Client: The site puts a greasy proline and methionine among acidic side chains, so a binder has to cover hydrocarbon without stranding charges away from water. The target is a PTS EIIB type-2 domain-containing protein from Bacillota, possibly just one domain of it, and the binder is a nanobody.

Target: MKKKILVACGAGVCTSTVALQKLQAKMAEEGLADQVAYGQCSVADLPMNAENYDVVVTTSRVEGDYGTPVVFGLPFITSIGMDDCVDEILDILEL

Starting nanobody: QVQLQESGGGLVQAGGSLRLSCAASGNTDGINIMGWYRQAPGKEREFVAAIRIDGVTFYADSVKGRFTISRDNAKNTVYLQMNSLKPEDTAVYYCASGLDTYWGQGTQVTVSS

Predicted structure:
Amino acid sequence: MKKKILVACGAGVCTSTVALQKLQAKMAEEGLADQVAYGQCSVADLPMNAENYDVVVTTSRVEGDYGTPVVFGLPFITSIGMDDCVDEILDILEL
Amino acid sequence: QVQLQESGGGLVQAGGSLRLSCAASGNTDGINIMGWYRQAPGKEREFVAAIRIDGVTFYADSVKGRFTISRDNAKNTVYLQMNSLKPEDTAVYYCASGLDTYWGQGTQVTVSS
Repeated sequence: MKKKILVACGAGVCTSTVALQKLQAKMAEEGLADQVAYGQCSVADLPMNAENYDVVVTTSRVEGDYGTPVVFGLPFITSIGMDDCVDEILDILEL
Repeated sequence: QVQLQESGGGLVQAGGSLRLSCAASGNTDGINIMGWYRQAPGKEREFVAAIRIDGVTFYADSVKGRFTISRDNAKNTVYLQMNSLKPEDTAVYYCASGLDTYWGQGTQVTVSS
């Protein structure tokens, strides 16, 4: 069964698409492309959407307990520290 | 199948209050999160507030401190207490449950200056 990753950004910014593309490339490098599925939303929609995913990756800081682990994915925008961010995501997904 | 029915909308003067209700019926087992979105004419639907079955709440910044969401799990009903209403709060308010899977028909809230 595929693990599900939700990528979220702040309103009015399409940084989640950039982060999603880089994350997808990293998963392919790890040989895991077939084991993950993706969704996107704004951070404002996290309360209603997060429960349907195994991990949430945000490009902006968020507060609160959404019932799903949240990873701060700024590294996917800056390209600095992406491997550590991917390792955190993989640890959460148990991949 | 889940049905969501909103009630409590209406016309109110700025500074006033309204309380919205949303009752869920049908196959309600497994509903974890319920909440409210709103849509003003010519604008996109926006998140307002949500409450999870364990009582955790979420609010849009524009309503924090003015709106309070609560739920009665025995009745599968959520409430939105709206205080200090502003003309900018004028919208159709929609109840929602889960991943946008179920939506109510909406209730009009109009705040006059």

Where do they meet?

Consultant: All structures and binding effects here are computed predictions, not experimental findings. Numbering runs sequentially along each chain, without an antibody scheme.

The target presents Asp45, Pro47, Met48, Glu51 and Asn52 on helical segments, and Asp65 and Tyr66 on a loop. The binder's Ile33, Tyr37 and Phe47 gather around Met48, with Phe47 and Phe58 covering Pro47. Its Asn32 hydrogen-bonds to Glu51, Tyr37 hydrogen-bonds to Asp45, and Arg52 pairs with Asp65.

Client: Each candidate makes its swaps on the baseline, the best binder so far. In CDR3, Leu99 only grazes the target's Asn52. Could L99K cost the binder some grip?

Consultant: No, the predicted grip tightens, and this becomes the baseline. The backbone of Lys99 hydrogen-bonds to the target's Glu51, and the binder's Ile33 now reaches Pro47. A polar side chain may suit this acidic edge better than leucine.

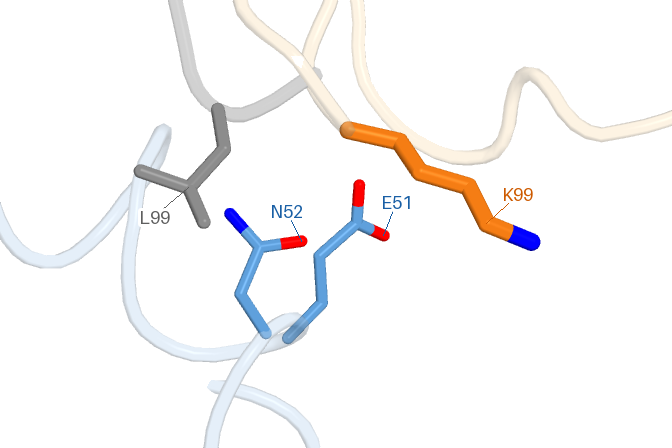
L99K beside the target's Glu51 and Asn52, with the old side chain gray, the new one orange and target residues blue. Here and below, any dashes link polar atoms that lie close in one sampled model; the discussion ignores those that don't recur across predictions.

Client: Gly35 in CDR1 just brushes the target's Met48. Is G35D an upgrade or a downgrade?

Consultant: A large predicted downgrade, so we drop it. No reliable binding arrangement emerges. Aspartate probably forces bulk and charge against a greasy side chain.

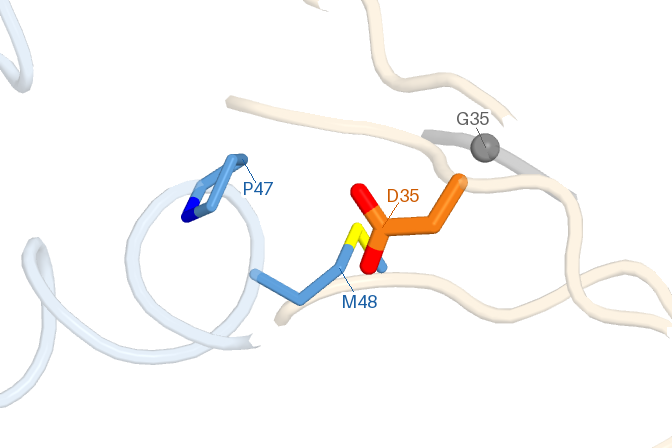
G35D with the target's Pro47 and Met48.

Client: In CDR2, Ala50 lightly touches the target's Pro47 and Met48, while Arg52 holds Asp65 by a salt bridge and a hydrogen bond to its backbone. For my report, what is the expected effect of A50W+R52K?

Consultant: Expected to diminish binding sharply; the baseline stays. The complex no longer has a dependable shape. Tryptophan may be too large, or lysine may fail to reproduce arginine's bonding.

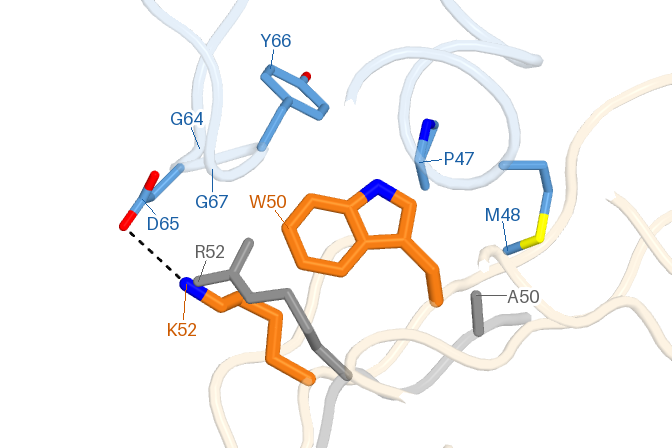
A50W+R52K with the target's Pro47, Met48, Asp65 and Tyr66.

Client: Gly98 in CDR3 skims the target's Met48 and Glu51. Could G98S loosen the hold?

Consultant: Yes, the modelled hold loosens, so glycine stays. Serine packs against both residues and hydrogen-bonds to Glu51, which leaves the loss unexplained by contacts. Perhaps the loop needs glycine's backbone freedom.

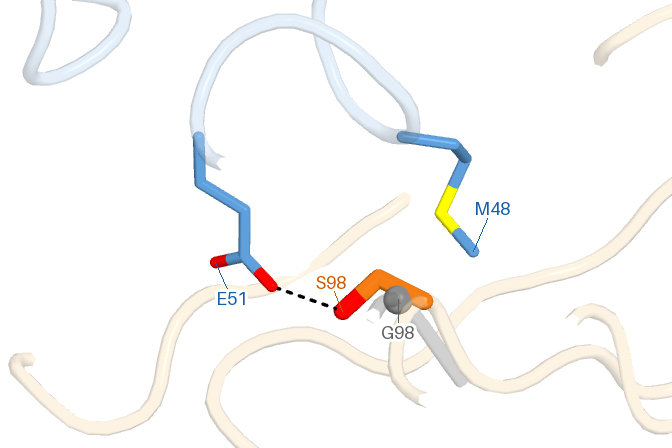
G98S with the target's Met48 and Glu51.

Client: Phe58 in CDR2 rests against the target's Pro47, Asp65 and Tyr66. Is F58N a step up or down?

Consultant: A long step down in predicted binding, and it is discarded. Asparagine still meets Pro47 and Tyr66 but leaves Asp65, while the binder's Arg52 gains contact with Tyr66. A small amide probably covers this patch less well than a ring.

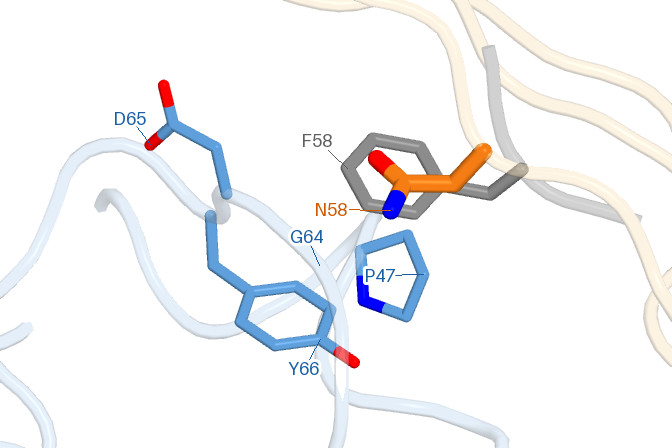
F58N with the target's Pro47, Asp65 and Tyr66.

Client: M34L+R52F+F58Y alters CDR1's Met34, which grazes the target's Met48, along with the arginine bound to Asp65 and the ring over Pro47. What effect is expected?

Consultant: Much weaker binding is expected, so none is kept. The binder finds no convincing placement. Losing the salt bridge is a plausible cause, though the swaps cannot be separated here.

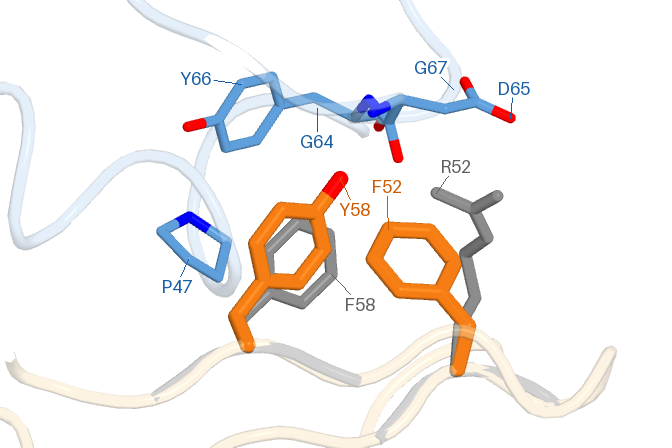
R52F and F58Y with the target's Pro47, Asp65 and Tyr66.

Client: Asn32 bonds to the target's Glu51, Ile33 lies against Pro47 and Met48, and Phe58 covers Pro47 and the loop. Could N32S+I33F+F58I cost some grip?

Consultant: Yes, the predicted grip loosens greatly, and we keep the baseline. There is no trustworthy complex to inspect. Shortening a hydrogen-bonding side chain while reshaping the greasy contacts may disturb too much at once.

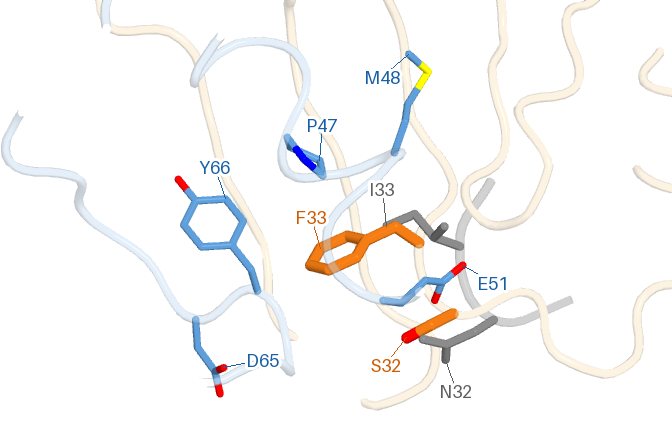
N32S and I33F with the target's Pro47, Met48, Glu51, Asp65 and Tyr66.

Client: F58Y+A96V+G98K changes that same ring, plus CDR3's Ala96 and Gly98, both only just in reach of the target's Met48. Upgrade or downgrade?

Consultant: A computed downgrade, not carried forward. Tyr58 keeps Pro47 and Tyr66 and bonds to the backbone of Asp65, Val96 packs against Met48, and Lys99 gains a salt bridge to Asp45. Lys98 makes little contact. Losing Gly98 may outweigh those additions, which would fit the serine result.

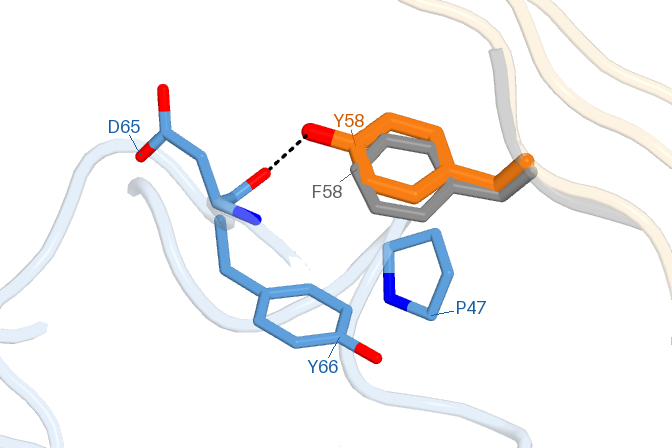
F58Y with the target's Pro47, Asp65 and Tyr66.

Client: F58E+S97N replaces the ring on the target's Pro47, Asp65 and Tyr66, and a CDR3 serine that brushes Met48. What should I report?

Consultant: Expected to diminish binding severely, so it is set aside. No credible arrangement is found. Glutamate would put negative charge beside Asp65, a likely penalty, although Asn97 may contribute.

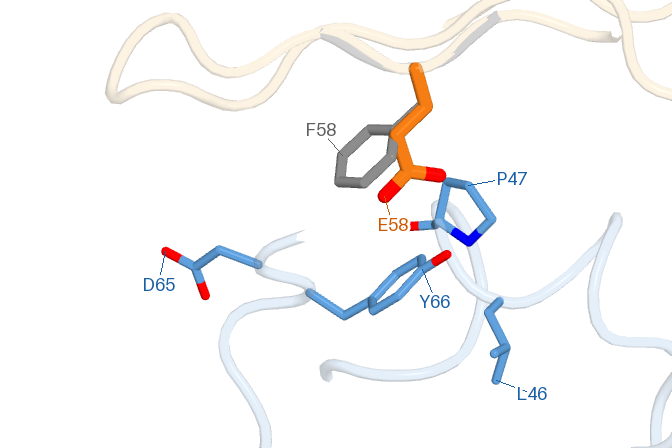
F58E with the target's Pro47, Asp65 and Tyr66.

Client: Ile53 in CDR2 has no lasting target contact, while Phe58 still sits on Pro47, Asp65 and Tyr66. Could I53R+F58H weaken the grip?

Consultant: No, the predicted grip tightens, giving a new baseline. His58 packs against Pro47 and Tyr66 and hydrogen-bonds to the backbone of Asp65, though the binder's Ile33 loses Pro47. A compact polar ring may suit this patch. Arg53 makes no steady contact, but its charge could help near an acidic surface, so the credit cannot be assigned.

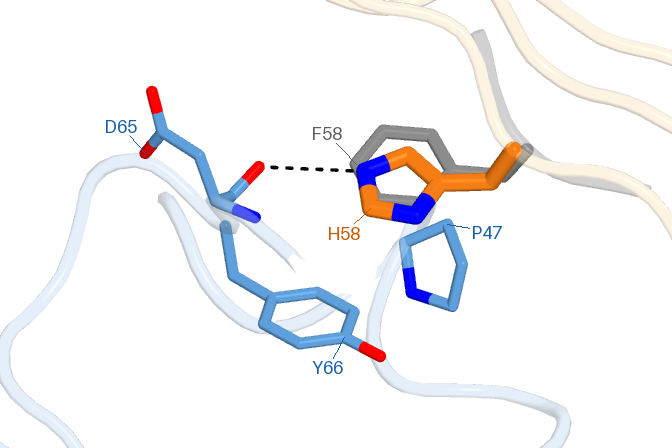
F58H with the target's Pro47, Asp65 and Tyr66.

Client: Ile33 now packs against the target's Met48 and Glu51, and CDR2's Asp54 has no regular partner. Is I33V+D54S an upgrade or a downgrade?

Consultant: A predicted downgrade; the baseline stands. Val33 retains only Met48, and Ser54 remains unengaged. The binder's Arg52 abandons its bonds to Asp65 for a salt bridge to Glu51, and Asn32 loses its bond to Glu51. That rearrangement probably hurts, whichever swap triggers it.

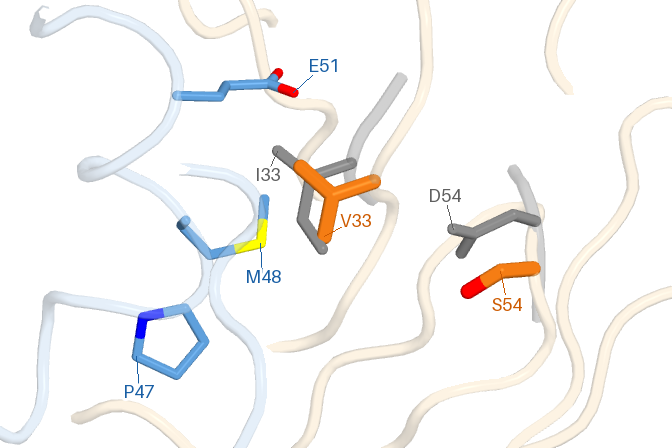
I33V+D54S with the target's Pro47, Met48 and Glu51.

Client: Arg52 is bonded to the target's Asp65, and Lys99 in this baseline only skims Glu51 and Asn52. What is expected of R52T+K99P?

Consultant: A steep fall in predicted binding, so both are dropped. The model cannot place the binder with confidence. Threonine cannot form the salt bridge, and proline removes a backbone hydrogen-bond donor while stiffening CDR3; either could matter.

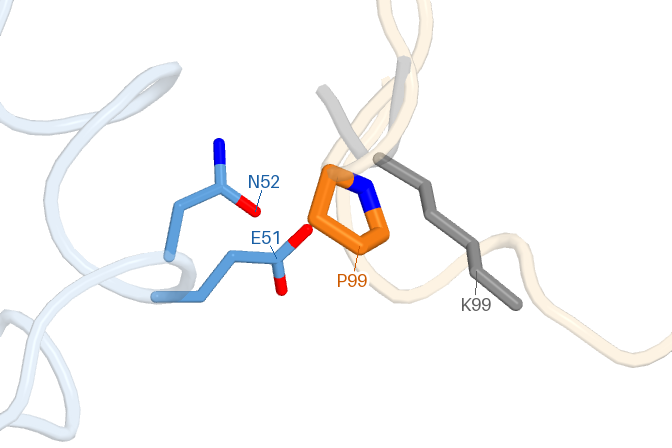
K99P with the target's Glu51 and Asn52.

Client: Could K99R, replacing that lightly engaged lysine alone, cost any grip?

Consultant: No, the modelled grip stays about as before, and lysine remains. Arg99 bonds to the target's Glu51 through its backbone, so its larger charged group apparently adds little.

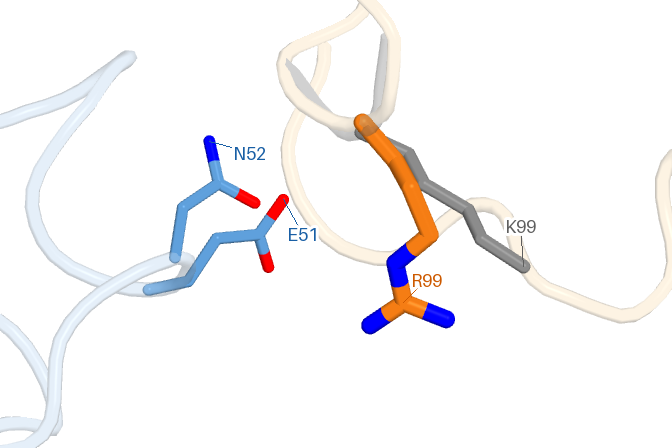
K99R with the target's Glu51 and Asn52.

Client: Met34 makes only glancing contact with the target's Met48. Is M34L by itself an upgrade or a downgrade?

Consultant: Neither; a predicted sideways move that leaves the baseline unchanged. Leucine is equally peripheral, although a baseline hydrogen bond from the backbone of Gly98 to the target's Asn52 disappears. Either greasy side chain seems acceptable.

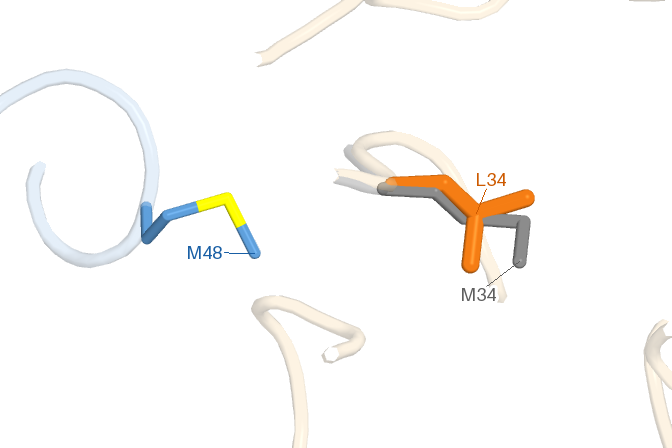
M34L with the target's Met48.

Client: His58 covers the target's Pro47 and Tyr66 and bonds to Asp65, while Ser97 grazes Met48. What is the short answer on H58Y+S97L?

Consultant: Expected to diminish binding, so we leave it. Tyrosine reproduces histidine's contacts, and leucine remains marginal. The binder's Lys99 gains a salt bridge to Asp45 and a backbone bond with Met48, but Arg52 loses its bond to the backbone of Asp65, and Gly98 its bond to Asn52. The trade appears unfavorable.

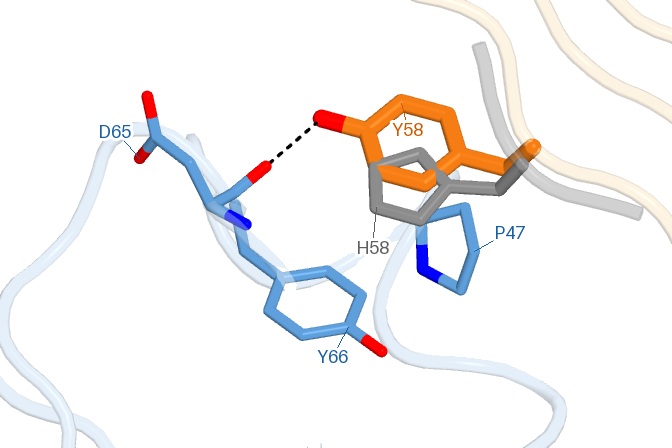
H58Y with the target's Pro47, Asp65 and Tyr66.

Client: Ile33 lies against the target's Met48 and Glu51, Met34 brushes Met48, and CDR3's Thr101 has no steady contact. Could I33V+M34L+T101N loosen the grip?

Consultant: No, the predicted grip tightens, and this becomes the baseline. Val33 keeps both partners, Leu34 stays peripheral, and Asn101 finds no lasting partner. The contacts do not explain the gain. M34L was neutral alone and I33V also appeared in a weaker candidate, so no single swap earns the credit.

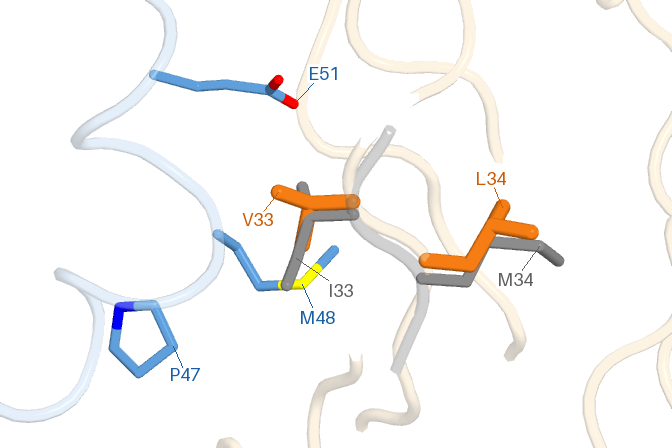
I33V and M34L with the target's Pro47, Met48 and Glu51.

Client: Here Lys99 bonds through its backbone to the target's Glu51. Is K99N an upgrade or a downgrade?

Consultant: Neither in the predictions, so lysine stays. Asparagine makes the same backbone bond, suggesting that positive charge is dispensable here.

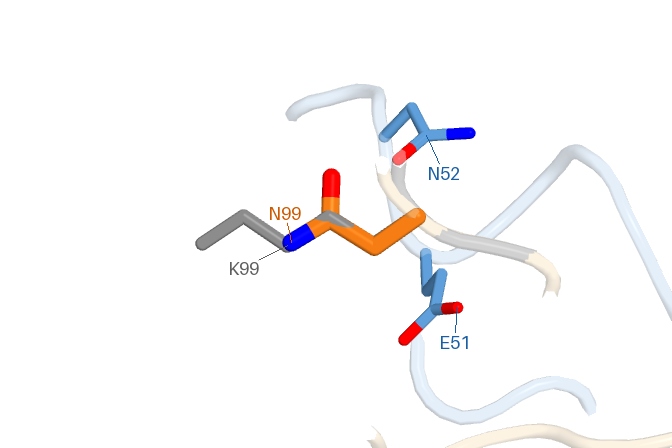
K99N with the target's Glu51 and Asn52.

Client: Which design comes out best overall?

Consultant: The one carrying I33V+M34L+I53R+F58H+L99K+T101N. It is predicted to bind far better than the start, with a confidently modelled interface.

Final nanobody: QVQLQESGGGLVQAGGSLRLSCAASGNTDGINVLGWYRQAPGKEREFVAAIRRDGVTHYADSVKGRFTISRDNAKNTVYLQMNSLKPEDTAVYYCASGKDNYWGQGTQVTVSS

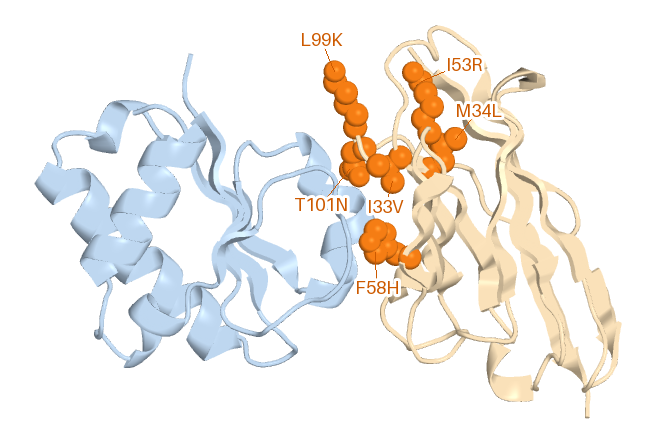
The final complex, with the target pale blue, the binder pale orange and side chains that differ from the start as orange spheres.

Client: So what does this target want from a binder?

Consultant: The predictions favor a greasy center with polar partners around it. The binder's Val33, Tyr37 and Phe47 cover the target's Met48, while Phe47 and a ring at position 58 cover Pro47. Histidine serves there in the best design, also meeting Tyr66 and the backbone of Asp65. Around the edge, the binder's Arg52 pairs with Asp65, Tyr37 bonds to Asp45, and Asn32 bonds to Glu51. Tyr37 and Phe47 were never varied, so their value is inferred from contacts.

In CDR3, the predictions favor glycine at 98 and a polar residue at 99, whether lysine, arginine or asparagine, with the backbone bonding to the target's Asn52 and Glu51. They disfavor aspartate at binder position 35, asparagine at 58 and serine at 98. Replacing Arg52 also looks risky, although it was only tried alongside other swaps. Extra contacts alone are a poor guide, since several candidates gain them and still lose predicted affinity.